# Designing a minibinder for a Microbacterium MmcQ/YjbR family DNA-binding protein

Our target is an MmcQ/YjbR family DNA-binding protein from Microbacterium: MAAIEDVRALGTELERSYPVRVRGRLKFRVGQLVYVAFSLDESVMGFAFPKEEREALVGGDPRKFQMPSTSDLRFNWVHAELAALEPAEARELVVDAWRMVVPNKLARAYDLAHPGGPG

We start from this minibinder: SERAHGKQQFRDMAKEVLPEPPSESEFQRAFAEFERWVREQPEEARQAQAREAFLREAREILEKHLGQ

The predicted pose of the binder on its target:
């Protein structure tokens, strides 16, 4: 089972990434763009994910993944129940989301340095 | 700082969208305009989908200030 502590360090350690709190909610940003955000009770992780692939993700494992709120449907965004994920799975989702918001060169450099993924 | 992260992002975007780097004065004027544009965006528009819009707007703003 994953918890916010399994991914918290990535919000600082990924290149260009920094954590912020907005109205009590922890978010990970690159520059001005949010790529991960947690619910107030920290049970749900919102993360960047292609909206064209989102229904397949949720349909394939609805215990793990849920559609975002109605107001977020227009964005590349999806929700996961952290407790339904393995820690390594949660870390991979964070890195995937980060890849969507950084220059391709930085994403490739990360992949070369981490051939087995974030761990 | 949040501003420093935003400036670095804008510098990365300038490298991506321009064939040659802007002068420092061109960059700083463009960044000031880009910051104003970002403040006009609602918080929800800052999610990952906005990256393409940010790149397009950054290019338009940078091109406006080249040669000025």

Every structure and binding effect we discuss, however plausible, is computed rather than measured.

## 1. Glutamine 9 to valine

We begin in the binder's first helix, changing glutamine 9 to valine. Gln9 hydrogen-bonds to the backbone of the target's Val30 and Gln32 and lies against Gly31.

Predicted affinity decreases sharply, and no reliable bound structure emerges. Valine's side chain cannot hydrogen-bond, so we have probably removed an anchor.

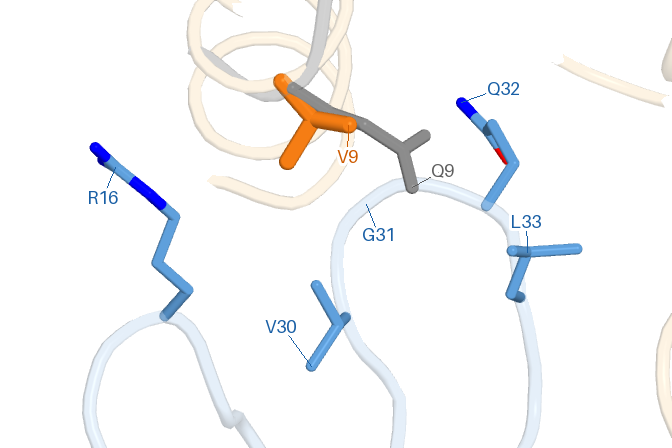
Glutamine 9 to valine near the target's Val30, Gly31 and Gln32, with the old side chain gray, the new one orange and target residues blue. These views use one predicted model apiece and draw its polar contacts as dashes; the text follows the consensus of the predictions, so the two can differ.

## 2. Glutamine 47 to glutamate

Next comes glutamine 47 to glutamate, at a binder loop position resting against the target's Trp77.

The substitution is predicted to be harmless, but we don't keep it. Glu47 still meets Trp77, suggesting that shape matters more here than charge.

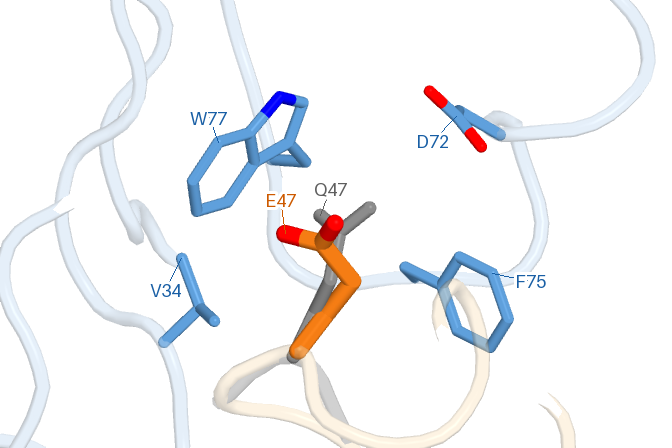
Glutamine 47 to glutamate beside the target's Phe75 and Trp77.

## 3. Glutamine 9 to arginine

Now we take glutamine 9 to arginine, at the position that bonds to the target's Val30 and Gln32 backbone.

This candidate ranks far worse, with no dependable placement on the target. Arginine can donate hydrogen bonds, but it is longer and positively charged, so the site seems to need glutamine's particular reach and neutral amide.

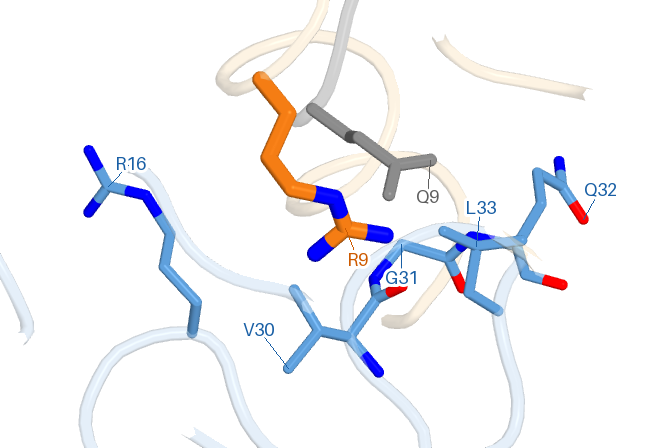
Glutamine 9 to arginine, overlaid on the earlier pose, near the target's Arg16, Val30 and Gln32.

## 4. Glutamine 8 to aspartate

One residue back, we change glutamine 8 to aspartate. The glutamine lies against the target's Arg16.

The substitution is predicted to destabilize the complex. Asp8 only grazes Arg16. Opposite charges look attractive, but aspartate is probably too short to preserve the contact.

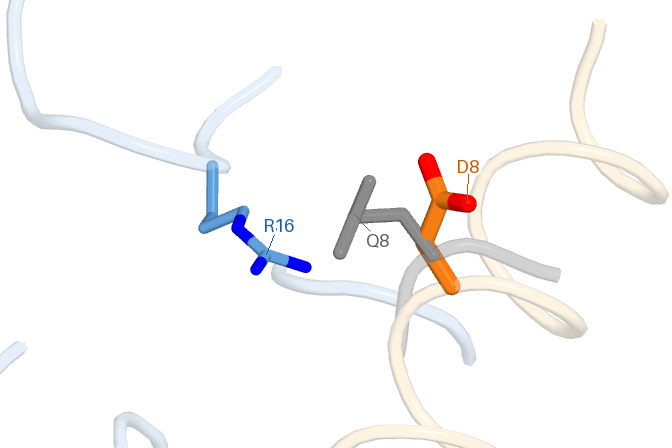
Glutamine 8 to aspartate beside the target's Arg16.

## 5. Glutamate 43 to serine

In the binder's loop, Glu43 forms salt bridges with the target's Lys27 and Arg29. We change glutamate 43 to serine.

The candidate comes out far behind in the prediction, and its bound position is uncertain. Serine, short and neutral, presumably cannot hold this basic patch.

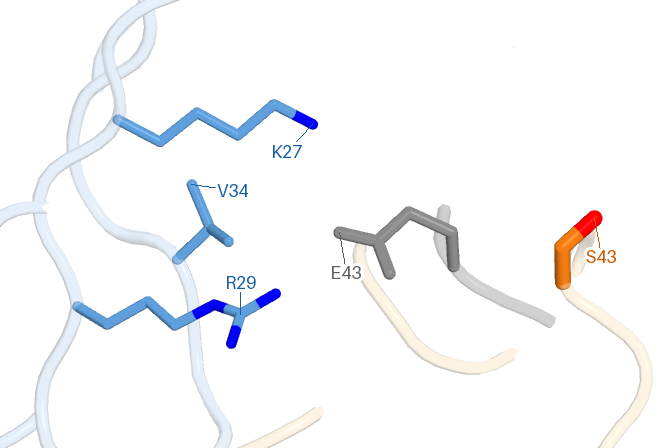
Glutamate 43 to serine, overlaid on the earlier pose, with the target's Lys27 and Arg29.

## 6. Glutamine 49 to glycine

Further along that loop, we try glutamine 49 to glycine. Gln49 just brushes the target's Phe75.

Predicted affinity increases, and this becomes the running best. Gly49 lightly touches Phe75 and Asn76. Elsewhere, the binder's Glu43 trades the target's Arg29 for Arg23, its Ala48 meets Tyr35, and its Phe54 leaves Gln32. Glycine's flexibility may let the loop settle differently.

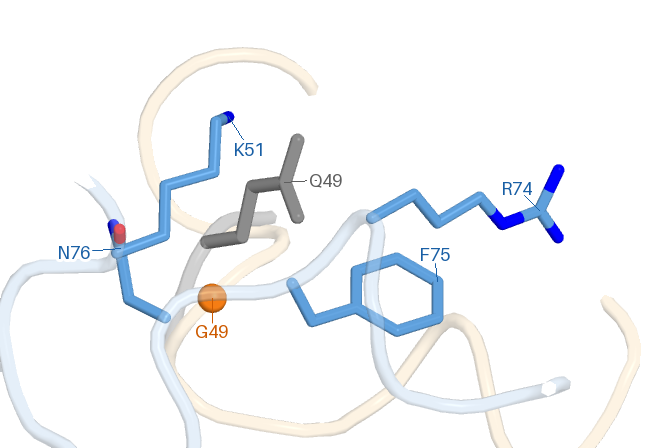
Glutamine 49 to glycine near the target's Arg74, Phe75 and Asn76.

## 7. Alanine 50 to aspartate

With Gly49 in place, we change alanine 50 to aspartate. This loop alanine sits against the target's Phe75.

The candidate ranks better and takes over as the running best. Asp50 only skims the target's Leu33 and Phe75. The binder's Ala48 gains Phe75 but loses Tyr35 and its backbone bond to Val34, while Glu43 loses Arg23. These contacts don't explain the gain, though aspartate might steady the start of the third helix.

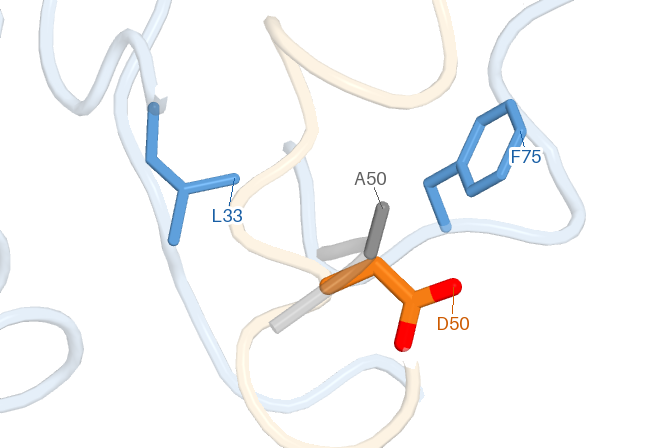
Alanine 50 to aspartate with the target's Leu33 and Phe75.

## 8. Glutamate 2 to aspartate

Back in the first helix, Glu2 forms a salt bridge with the target's Arg29. We shorten glutamate 2 to aspartate.

Predicted affinity holds about steady, so Glu2 stays. Aspartate makes the same bridge, and either length apparently serves.

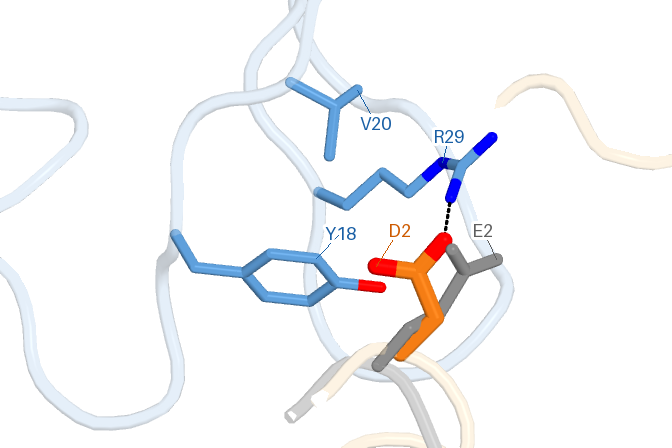
Glutamate 2 to aspartate near the target's Tyr18, Val20 and Arg29.

## 9. Glycine 6 to leucine and lysine 15 to glutamate

This candidate pairs glycine 6 to leucine with lysine 15 to glutamate, both in the first helix. Gly6 hardly reaches the target's Gly31 and Gln32, and Lys15 has no lasting partner.

Together they are predicted to stabilize the complex, and both enter the running best. Leu6 nestles against the target's Gln32, and Glu15 forms a salt bridge with Lys105. The binder's Glu43 regains Arg23, Ala48 its backbone bond to Val34, and Phe54 its contact with Gln32, while the binder's Arg46 no longer sits near the like-charged Arg29.

Leucine plausibly fills a gap and firms the helix, and glutamate complements a positive charge. We cannot divide the credit between them.

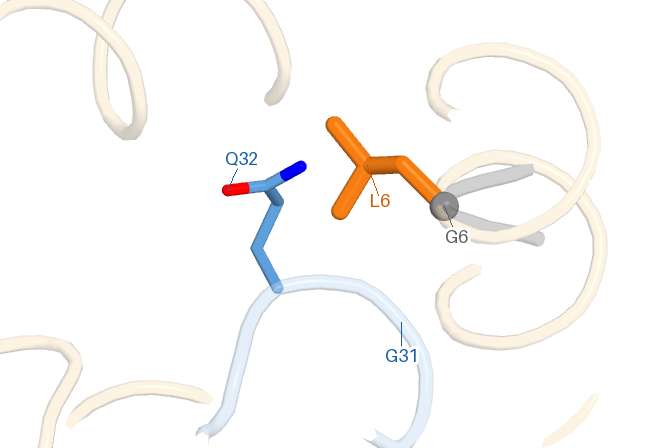
Glycine 6 to leucine beside the target's Gly31 and Gln32.

## 10. Glutamate 2 to tyrosine

We return to the binder's salt bridge with the target's Arg29, changing glutamate 2 to tyrosine.

The substitution is predicted to be very harmful. Tyr2 lies against the target's Gln32, and the bridge is gone. Since aspartate was tolerated, negative charge is probably what counts, although tyrosine's bulk may also hurt.

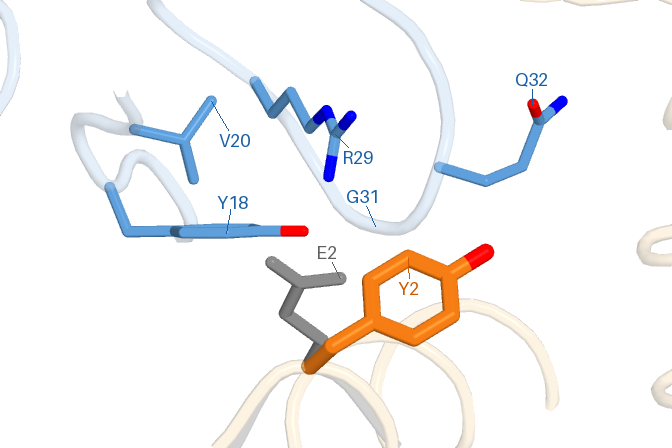
Glutamate 2 to tyrosine with the target's Arg29 and Gln32.

## 11. Alanine 32 to glutamate and alanine 53 to leucine

Here we combine alanine 32 to glutamate, in the binder's second helix, with alanine 53 to leucine, in its third. Neither alanine consistently touches the target.

The candidate ranks about level and is set aside. Neither replacement finds a partner, which likely explains the indifference.

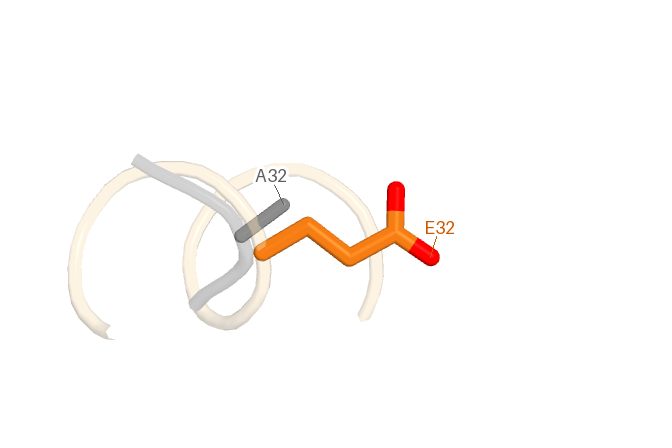
Alanine 32 to glutamate, with no target residue near enough to draw.

## 12. Arginine 39 to lysine

Now consider arginine 39 to lysine, at a second-helix position with no steady target contact.

It comes out even in the prediction, and Arg39 remains. Lysine keeps the charge and likewise finds no partner. The binder's Ala45 picks up the target's Phe75, without evident benefit.

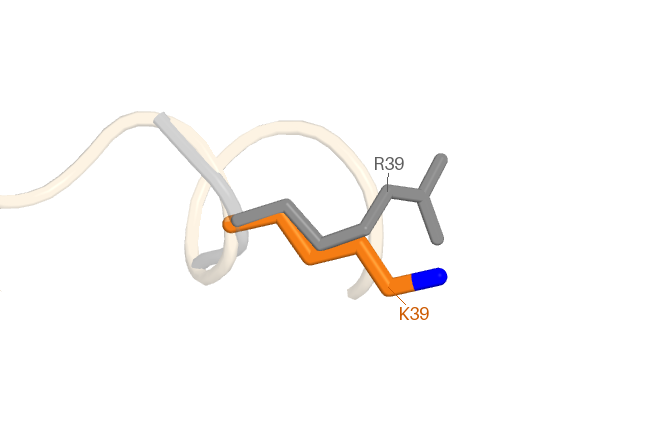
Arginine 39 to lysine, with no target residue close enough to show.

## 13. Alanine 53 to leucine

We now take alanine 53 to leucine alone, starting again from a residue without a regular target partner.

Predicted affinity is essentially unchanged, so we keep alanine. Leu53 also stays out of contact, and extra hydrophobic surface seems to earn nothing there.

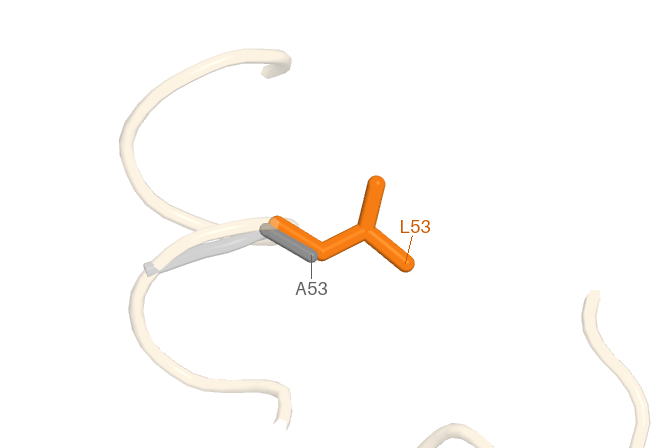
Alanine 53 to leucine, with no target residue within drawing range.

## 14. Glutamine 9 to leucine and aspartate 12 to valine

Next are glutamine 9 to leucine and aspartate 12 to valine. Gln9 bonds to the target's backbone, while Asp12, a helical turn away, forms a salt bridge with the target's Arg16 and rests against Pro103.

The pair is predicted to destabilize the complex severely, leaving no trustworthy arrangement. Neither new side chain can make those polar bonds. Losing Gln9 could be enough by itself, so Asp12's importance remains unresolved.

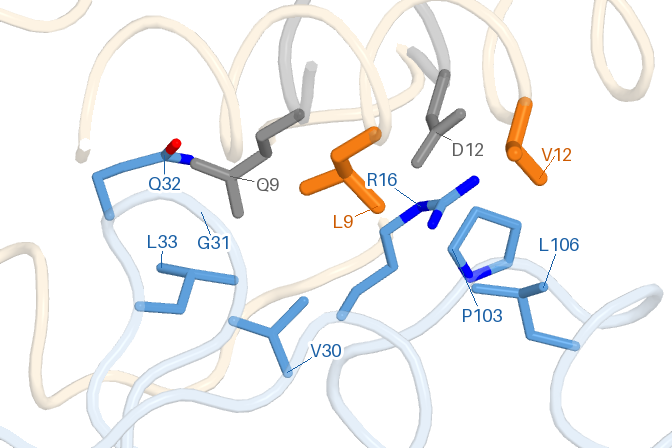
Glutamine 9 to leucine and aspartate 12 to valine near the target's Arg16, Val30, Gln32 and Pro103.

## 15. Proline 22 to valine

In the loop after the binder's first helix, we change proline 22 to valine. The proline makes no sustained target contact.

The effect is predicted to be neutral, and we leave proline in place. Valine doesn't engage the target either, and the loop seems not to need proline's rigidity.

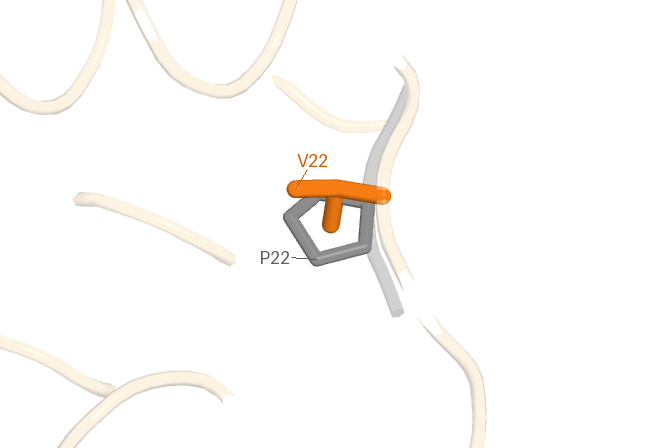
Proline 22 to valine, with no target residue nearby to draw.

## 16. Arginine 51 to leucine

In the third helix, we try arginine 51 to leucine. Arg51 lies along the target's Leu33 and Val101 and hydrogen-bonds to the Val101 backbone.

This candidate ranks worse. Leu51 keeps both nonpolar contacts and adds Val102, but loses the hydrogen bond. Arginine probably suits this spot because it offers both a greasy stem and a polar tip.

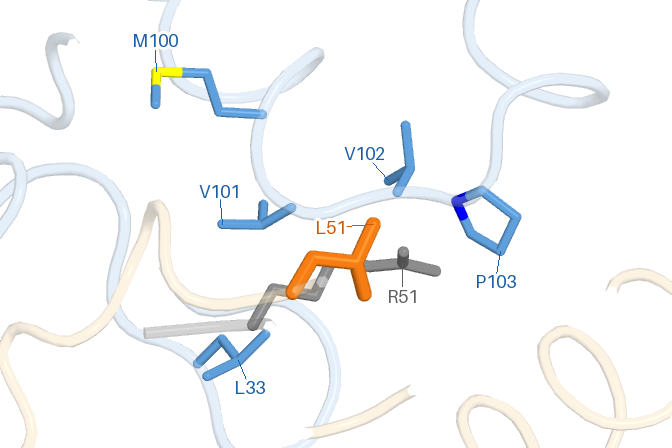
Arginine 51 to leucine with the target's Leu33, Val101 and Val102.

## 17. Glutamate 44 to asparagine

The binder's loop residue Glu44 leans on the target's Phe75. We change glutamate 44 to asparagine.

Predicted affinity hardly moves, and Glu44 is retained. Asn44 has no steady target contact, so that touch on Phe75 appears dispensable.

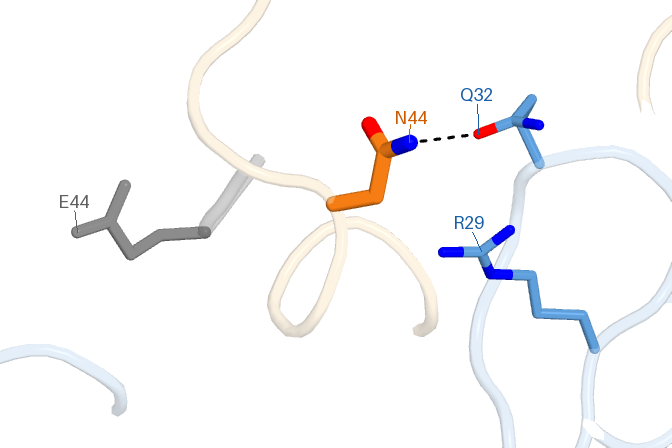
Glutamate 44 to asparagine, with the old binder overlaid on the new pose, near the target's Arg29 and Gln32.

## 18. Histidine 5 to tryptophan

In the first helix, His5 rests against the target's Tyr18. We enlarge histidine 5 to tryptophan.

The candidate ties in the prediction, so histidine stays. Trp5 keeps Tyr18 and also reaches Arg16. There seems to be room for a larger ring, but no reward for it.

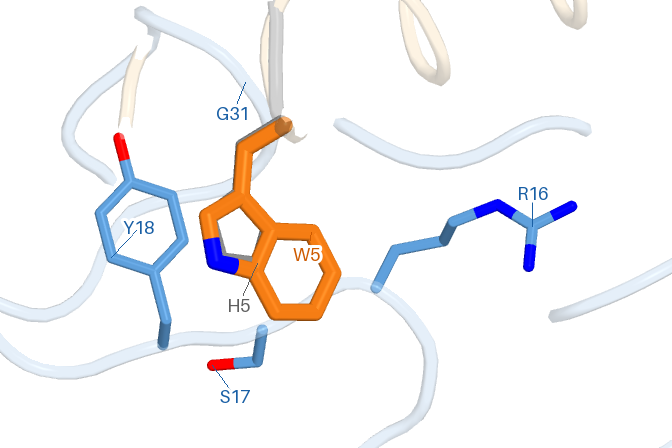
Histidine 5 to tryptophan beside the target's Arg16 and Tyr18.

## What this target wants

The overall best is candidate 9, which carries glutamine 49 to glycine, alanine 50 to aspartate, glycine 6 to leucine and lysine 15 to glutamate. It ranks far better than the start, with a confidently predicted interface.

Its sequence is: SERAHLKQQFRDMAEEVLPEPPSESEFQRAFAEFERWVREQPEEARQAGDREAFLREAREILEKHLGQ

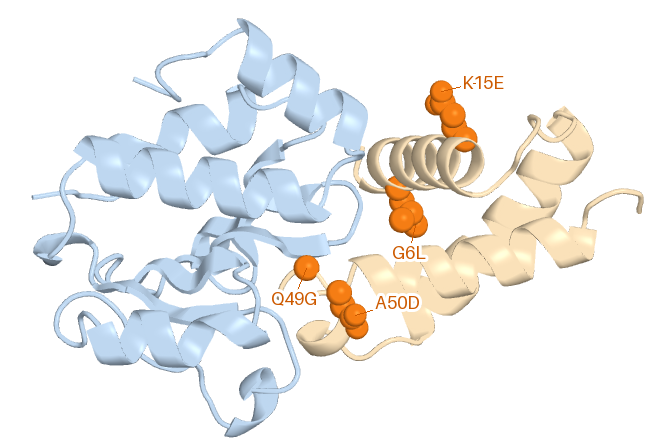
The final complex, with the target pale blue, the binder pale orange and side chains that differ from the start as orange spheres.

Above all, the predictions favor glutamine at binder position 9, bonding to the target's Val30 and Gln32 backbone. They also favor acids facing the target's basic residues: glutamate or aspartate at 2 for Arg29, and Glu43 for Arg23 and Lys27. The binder's Asp12 and Glu15 fit that pattern opposite Arg16 and Lys105, though neither was tested alone.

Around these anchors, the modelled binder does well with Gln8 reaching the target's Arg16, Arg51 bonding to Val101, either histidine or tryptophan at 5 against Tyr18, and Leu6, judged only alongside Glu15, against Gln32. In the binder's loop, the predictions prefer flexible Gly49 and, for less clear reasons, Asp50.

They argue against trading polar anchors for hydrophobic side chains, putting arginine at 9, or shortening residue 8 to aspartate. And at binder positions 22, 32, 39 and 53, which make no steady contact, the substitutions tried offer no predicted gain.